Client: How does a binder cover a site where greasy side chains lie among acidic and basic ones, without burying a charge that has no partner? My target is archaeal 50S ribosomal protein L14e: MTAIETGRVCIKTRGRNAGKYCIITETIDDNYVTITGPKALNKIKTKKCNIDHLALTGKKLDIKDKATEKDVEEAIESANLTDTFKQGLKL

The starting nanobody is: QVQLQESGGGLVQAGGSLRLSCAASGSTSPFDLAGWYRQAPGKQREFVAISTRTGSLYAGSVKGRFTISRDNAKNTVYLQMNSLEPEDTAVYYCNVDVGSNSYWGQGTQVTVSA

Modelled complex:
Amino acid sequence: MTAIETGRVCIKTRGRNAGKYCIITETIDDNYVTITGPKALNKIKTKKCNIDHLALTGKKLDIKDKATEKDVEEAIESANLTDTFKQGLKL
Amino acid sequence: QVQLQESGGGLVQAGGSLRLSCAASGSTSPFDLAGWYRQAPGKQREFVAISTRTGSLYAGSVKGRFTISRDNAKNTVYLQMNSLEPEDTAVYYCNVDVGSNSYWGQGTQVTVSA
């Protein structure tokens, strides 16, 4: 099973950001996590998000809890995922 | 180790239908995320559809014509393709995530003639 945890690469499934990739930066409770796009890559700023609005992928980045958007951006670049995050899924 | 095998591709006239299947072997768990992608000659691989825990997402070019579904008992994901157009001609690949791993099939050719 793919875990809901810091570093998990996800896809937004609801709202105007549907189809965009994001990263979990913190688990809050059974229903909510903190995510970021980060903002510089795809306009998703760090925010609380309902886990039901996320599709978990098999990819996980090596980041710490409450990593800054800059730290997340560097991890995405190191994983060669920058273009993936900028482009997202073409809905 | 999970291996994926797509099937159901072929030649079909415009307006026709095909159903693609992607069967996993070696898996002991249901898919966490499953999807279909396609690649036409000379183009980059593009997103077609994904099936998530809470629903499905579709590329705009196929929405309303294609339906992704799955049968967890058979570890199989499907793509029902209706109202096919020549622009749908491509090799179709399935992609599934199980745990922290992502797996891809070999692809199945779909050719839609005018």
């Amino acid at each position: 099973m793919t875990a809901i945890e810091t570093g998990r690469v996800c896809i937004k499934t609801r709202g105007r950001n549907a189809g965009k990739y994001c990263i979990i930066t913190e688990t809050i409770d059974d229903n909510y996590v903190t995510i970021t796009g980060p903002k510089a890559l795809n306009k998703i700023k760090t925010k609380k998000c309902n886990i039901d609005h996320l599709a978990l992928t098999g990819k996980k980045l090596d980041i710490k809890d409450k990593a800054t958007e800059k730290d997340v951006e560097e991890a995405i670049e190191s994983a060669n995922l920058t273009d993936t995050f900028k482009q997202g899924l073409k809905l | 180790q999970v291996q994926l095998q797509e099937s159901g591709g072929g030649l079909v006239q415009a307006g026709g239908s095909l159903r693609l299947s992607c069967a996993a072997s070696g898996s002991t768990s249901p898919f966490d995320l499953a999807g279909w992608y396609r690649q036409a000659p000379g183009k980059q691989r593009e997103f077609v559809a994904i099936s998530t825990r809470t629903g499905s997402l579709y590329a705009g070019s196929v929405k309303g014509r294609f339906t992704i579904s799955r049968d967890n008992a058979k570890n199989t994901v499907y793509l029902q393709m209706n109202s096919l157009e020549p622009e749908d001609t491509a090799v179709y690949y399935c992609n599934v995530d199980v745990g922290s791993n992502s797996y891809w099939g070999q692809g199945t050719q779909v050719t839609v003639s005018a």

Consultant: Polar groups that give up water need something in return, while nonpolar ones need a close fit. Every structure and binding outcome here is a computational prediction, not a measurement. Numbering runs sequentially along each chain and follows no antibody scheme.

Client: The first round is Arg53Pro, in the binder's CDR2 loop. What happens?

Consultant: Predicted affinity decreases sharply. The arginine makes a hydrogen bond to the backbone of target Ile51 and a salt bridge with target Asp52. Proline can replace neither and also constrains the loop, which may be why the variant cannot be placed reliably on the target.

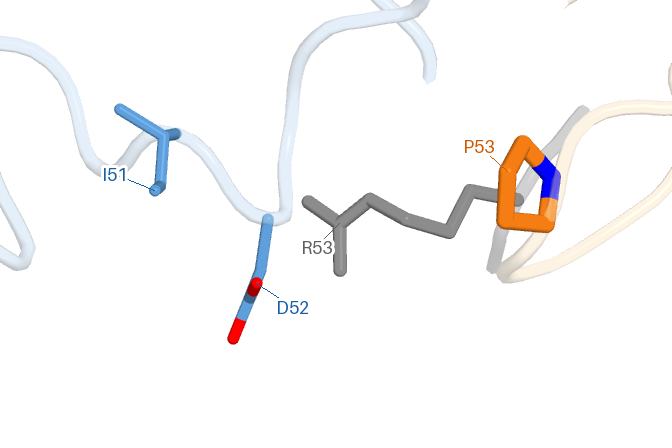
Arg53Pro laid onto the earlier pose near target Ile51 and Asp52, with the old side chain gray, the new one orange and target residues blue. In every panel, a dashed line is a polar contact in that particular model; some don't hold up in repeat predictions, and the text doesn't count them.

Client: What about Gly99Ser, in CDR3?

Consultant: Predicted affinity is essentially unchanged. The glycine's backbone hydrogen-bonds to target Thr2, whereas serine only grazes target Met1 and Thr2. Binder Ser100 picks up hydrogen bonds to both, while binder Arg53 loses its bond to target Ile51. Gains and losses may cancel, and the starting design remains the current lead.

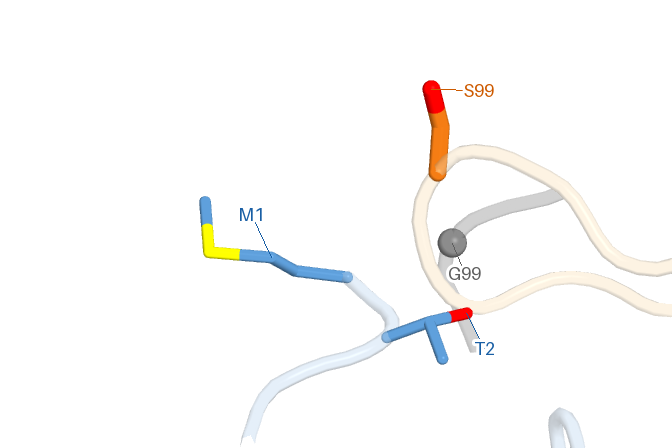
Gly99Ser beside target Met1 and Thr2.

Client: And Leu57Pro, in CDR2?

Consultant: It is a far poorer predicted binder. The leucine rests against target Thr13, but the proline variant has no dependable pose. Lost packing or a distorted backbone could be responsible.

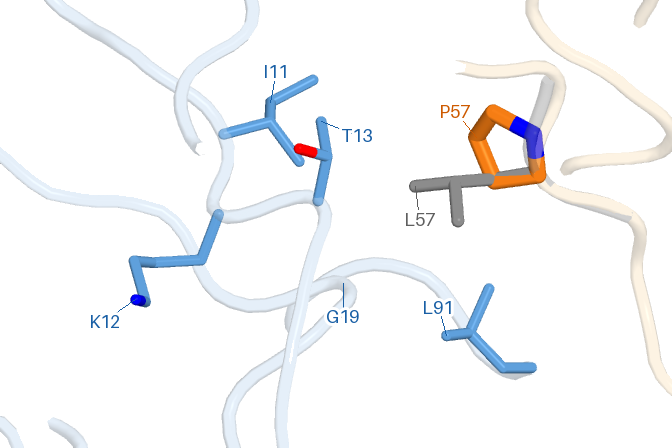
Leu57Pro laid onto the earlier pose, with target Ile11, Lys12, Thr13, Gly19 and Leu91.

Client: How does Ser100Val fare in CDR3?

Consultant: It underperforms in silico. Serine brushes target Arg8 and Gly58, valine brushes only Gly58, and binder Arg53 loses its hydrogen bond to target Ile51. A nonpolar branch may suit this polar edge poorly, though such faint contacts explain little.

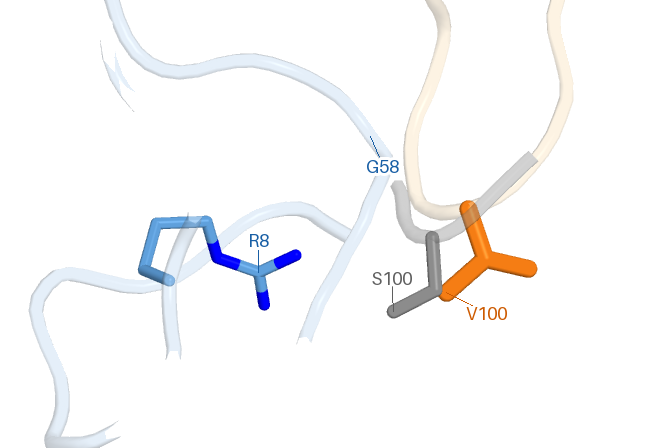
Ser100Val near target Arg8 and Gly58.

Client: And Ser100Gln at the same position?

Consultant: Predicted affinity holds about level. Glutamine stays polar and skims target Arg8, Gly58 and Lys60 without forming a firm interaction. The starting design stays.

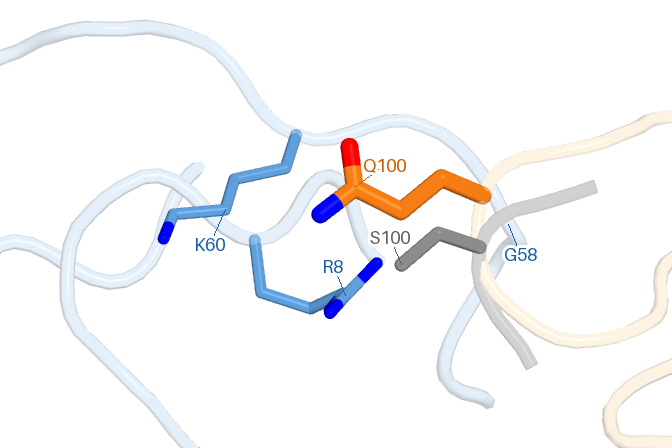
Ser100Gln near target Arg8, Gly58 and Lys60.

Client: The next round is Asp32Leu, in CDR1. What does it do?

Consultant: Predicted affinity increases. Aspartate's hydrogen bonds to target Thr2 give way to leucine packing against target Ala3. Binder Thr54 also settles against target Asp52, while binder Leu33 eases off target Thr57. Plausibly, leucine costs less to pull out of water than a carboxylate, offsetting the lost bonds. This variant becomes the current lead.

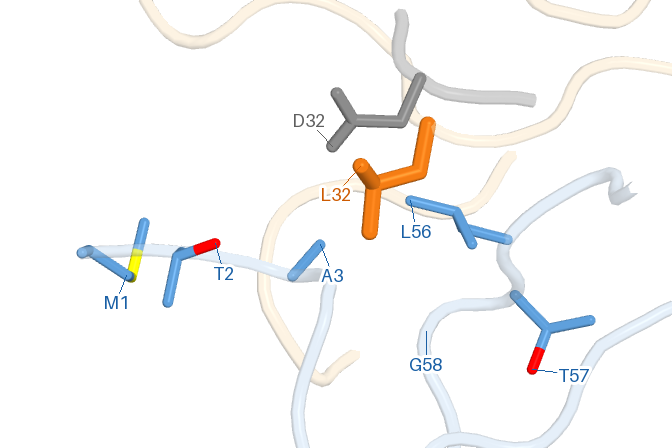
Asp32Leu with target Met1 to Ala3 and Leu56 to Gly58.

Client: What does Arg53Pro do on that background?

Consultant: It underperforms badly in silico. In the current lead, the arginine hydrogen-bonds to the backbones of target Ile51 and Leu54. Proline holds no lasting contact, and neighboring binder Thr54 loses both its packing and its hydrogen bond with target Asp52. New packing of binder Leu32 and Leu33 against target Thr2 and Thr57, respectively, apparently cannot compensate.

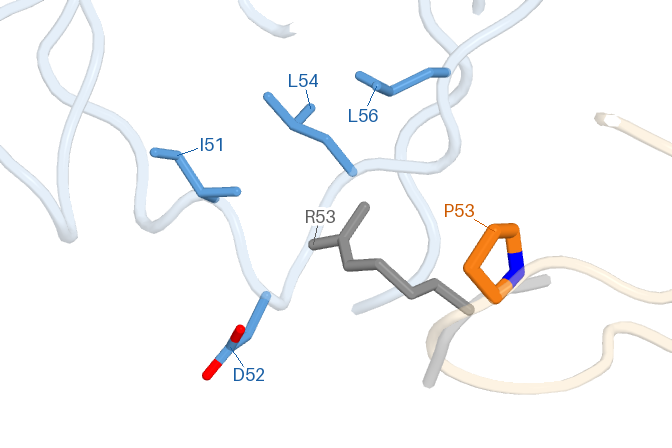
Arg53Pro with target Ile51, Asp52, Leu54 and Leu56.

Client: And Thr52Met, next door in CDR2?

Consultant: Predicted affinity decreases steeply. Threonine sits against target Ala55, and methionine reaches target Thr13 as well. Binder Leu33 gains packing with target Leu56 and Thr57, while binder Thr54 loses its packing with target Asp52. The added contacts do not explain the drop, but the longer side chain may disturb how the loop sits.

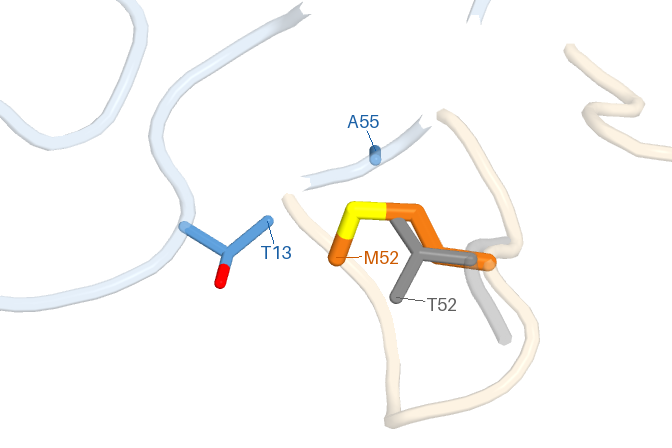
Thr52Met beside target Thr13 and Ala55.

Client: How about Arg53Asn?

Consultant: That gives a poorer predicted binder. Asparagine keeps none of the arginine's bonds to the target backbone, and binder Thr54 loses its hydrogen bond to target Asp52, although binder Leu32 gains contact with target Thr57. Asparagine can donate hydrogen bonds, so the missing feature is probably reach or charge.

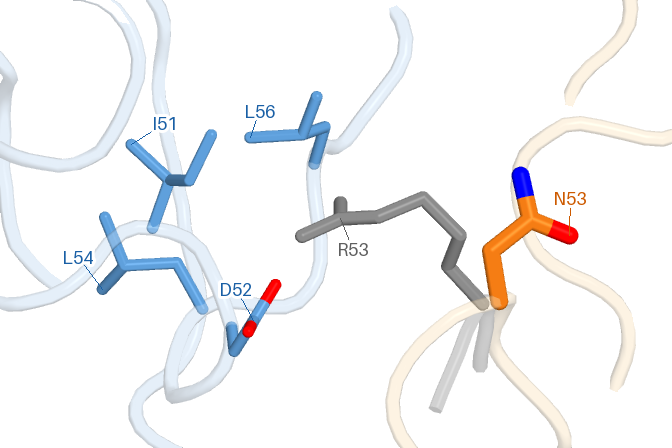
Arg53Asn with target Ile51, Asp52, Leu54 and Leu56.

Client: What comes of Tyr58Leu, also in CDR2?

Consultant: It roughly ties in silico. Either side chain only grazes target Leu91, which suggests a peripheral position. Binder Leu33 gains packing against target Thr57, to no evident benefit, and the mutation is not kept.

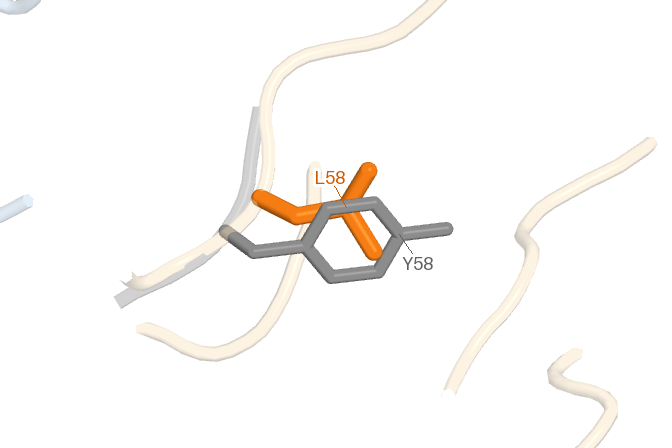
Tyr58Leu, with no target residue close enough to be drawn.

Client: Back in CDR1, what about Leu32His?

Consultant: Predicted affinity decreases. Leucine's packing against target Ala3 disappears, and the more polar histidine finds no stable partner. Together with the aspartate comparison, this suggests a preference for an aliphatic side chain here.

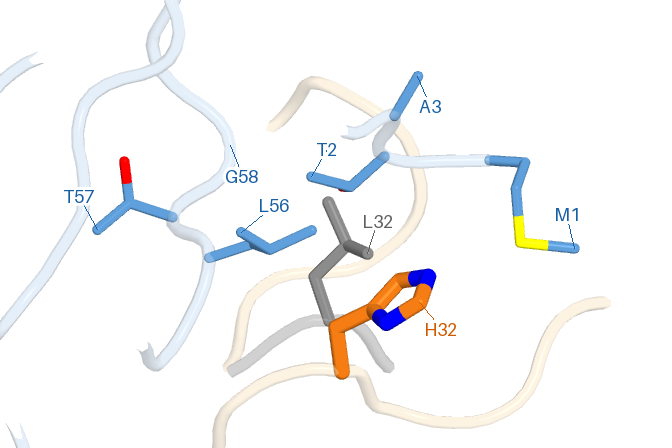
Leu32His with target Met1 to Ala3 and Leu56 to Gly58.

Client: And Leu57Lys, in CDR2?

Consultant: It underperforms in silico by a wide margin. The leucine lies against target Thr13 and Leu91, while the lysine variant yields no trustworthy pose. Since proline also fares badly here, the likely common cause is loss of a well-fitting hydrophobic side chain.

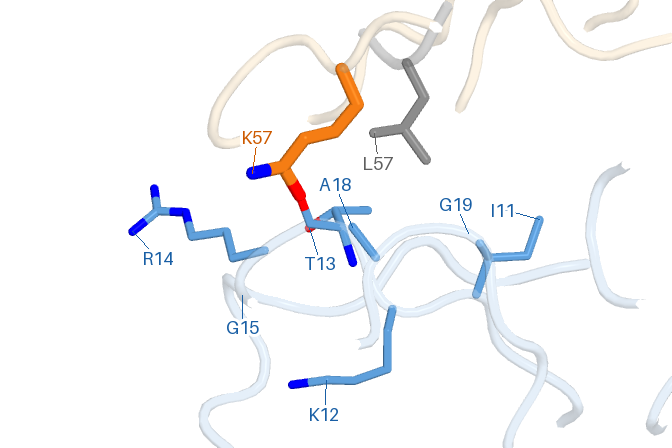
Leu57Lys with target Ile11 to Gly15, Ala18 and Gly19.

Client: What does Leu33Phe do in CDR1?

Consultant: The result is a much poorer predicted binder. Leucine makes only glancing contact with target Ile11, Ala55, Leu56 and Thr57, yet with phenylalanine the arrangement of the complex becomes uncertain. Perhaps a rigid ring does not fit: light contact need not mean spare room.

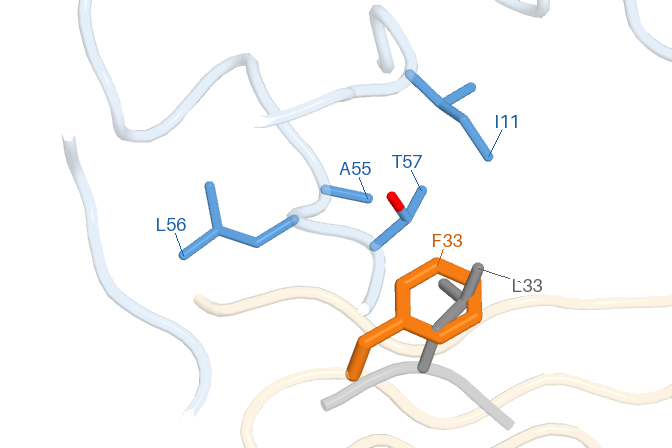
Leu33Phe with target Ile11, Ala55, Leu56 and Thr57.

Client: How does the round with Ser100Asp, in CDR3, turn out?

Consultant: It outperforms the current lead in silico. Where serine merely brushes target Gly58, aspartate forms a salt bridge with target Arg8. It also comes near the like charge of target Glu5, but the attraction seems to outweigh that. Neither valine nor glutamine offers such a charge pair. The mutation is carried forward, making Asp32Leu + Ser100Asp the current lead.

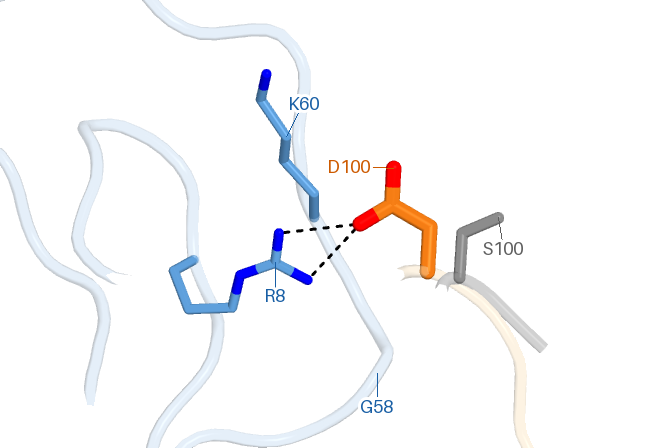
Ser100Asp near target Arg8, Gly58 and Lys60.

Client: And Arg53Pro with both of those in place?

Consultant: Predicted affinity decreases, though less drastically than before. The arginine's hydrogen bond to target Ile51 and salt bridge with target Asp52 vanish, and proline finds no steady partner. A new backbone-to-backbone hydrogen bond between binder Leu33 and target Leu56 may soften the loss.

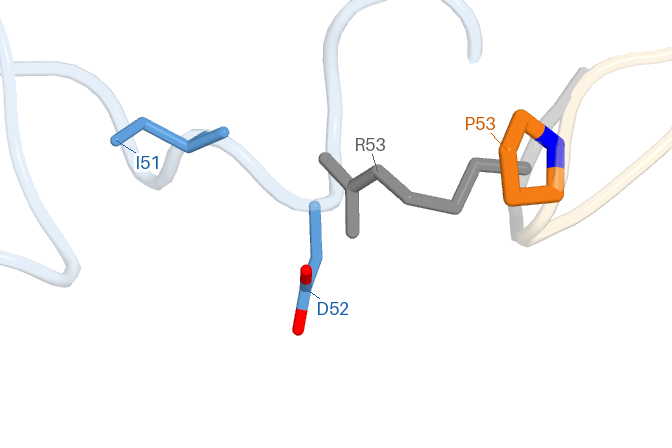
Arg53Pro beside target Ile51 and Asp52.

Client: What about Arg53Tyr?

Consultant: It too is a poorer predicted binder. The same arginine contacts go, and the same bond from binder Leu33 appears. Tyrosine is large and can donate a hydrogen bond, yet engages nothing consistently, so size alone seems no substitute for a flexible, positively charged side chain.

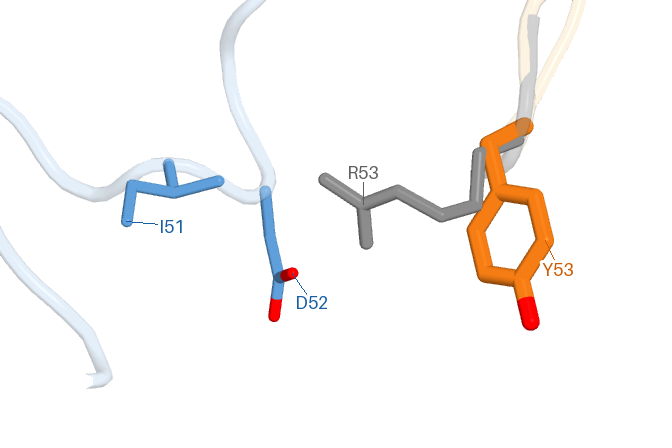
Arg53Tyr beside target Ile51 and Asp52.

Client: And Asp97Arg, in CDR3?

Consultant: Predicted affinity decreases greatly. Aspartate nestles against target Thr57 and Gly58 and hydrogen-bonds to the latter's backbone. The arginine variant has no reliable placement. It presumably loses that bond while bringing bulk and positive charge near target Arg8.

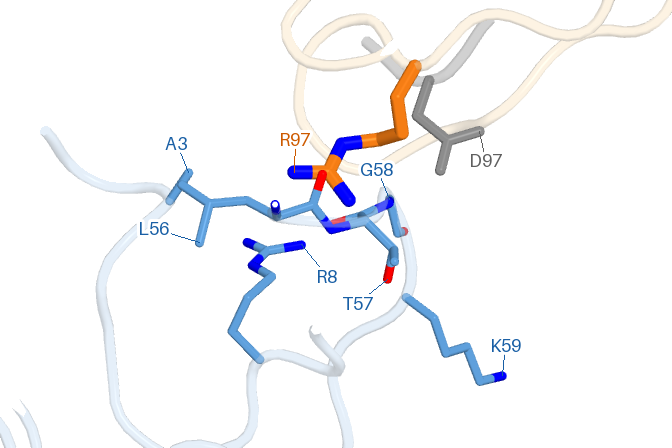
Asp97Arg laid onto the earlier pose, with target Ala3, Arg8 and Leu56 to Lys59.

Client: Which design comes out best overall?

Consultant: Asp32Leu + Ser100Asp, a far better predicted binder than the starting nanobody, with a confidently modelled interface. Its sequence is: QVQLQESGGGLVQAGGSLRLSCAASGSTSPFLLAGWYRQAPGKQREFVAISTRTGSLYAGSVKGRFTISRDNAKNTVYLQMNSLEPEDTAVYYCNVDVGDNSYWGQGTQVTVSA

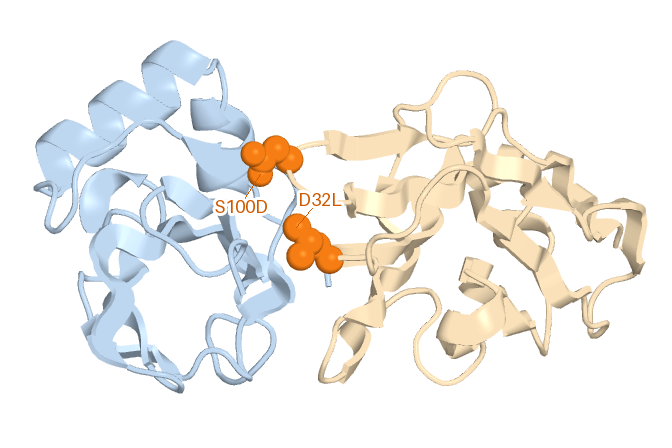
The whole final complex, with the target pale blue, the binder pale orange and the side chains from Asp32Leu + Ser100Asp as orange spheres.

Client: So what does this target want from a binder?

Consultant: The predictions favor close nonpolar packing combined with matched charges. For packing, they favor leucine at binder position 32 against target Ala3, leucine at 57 against target Thr13 and Leu91, and compact threonine at 52 against target Ala55. Binder framework residue Phe47 covers target Leu89 and Leu91, and binder Thr54 engages target Asp52, though no mutation tests either.

For polar contacts, they favor arginine at binder position 53 for target Ile51 and Asp52, aspartate at 97 for the backbone of target Gly58, and aspartate at 100 for target Arg8. Binder positions 58 and 99 tolerate the mutations tried, without gain.

On the binder, the predictions argue against proline at 53 or 57, neutral replacements for Arg53, extra bulk at 33 or 52, positive charge at 57 or 97, histidine at 32 and valine at 100.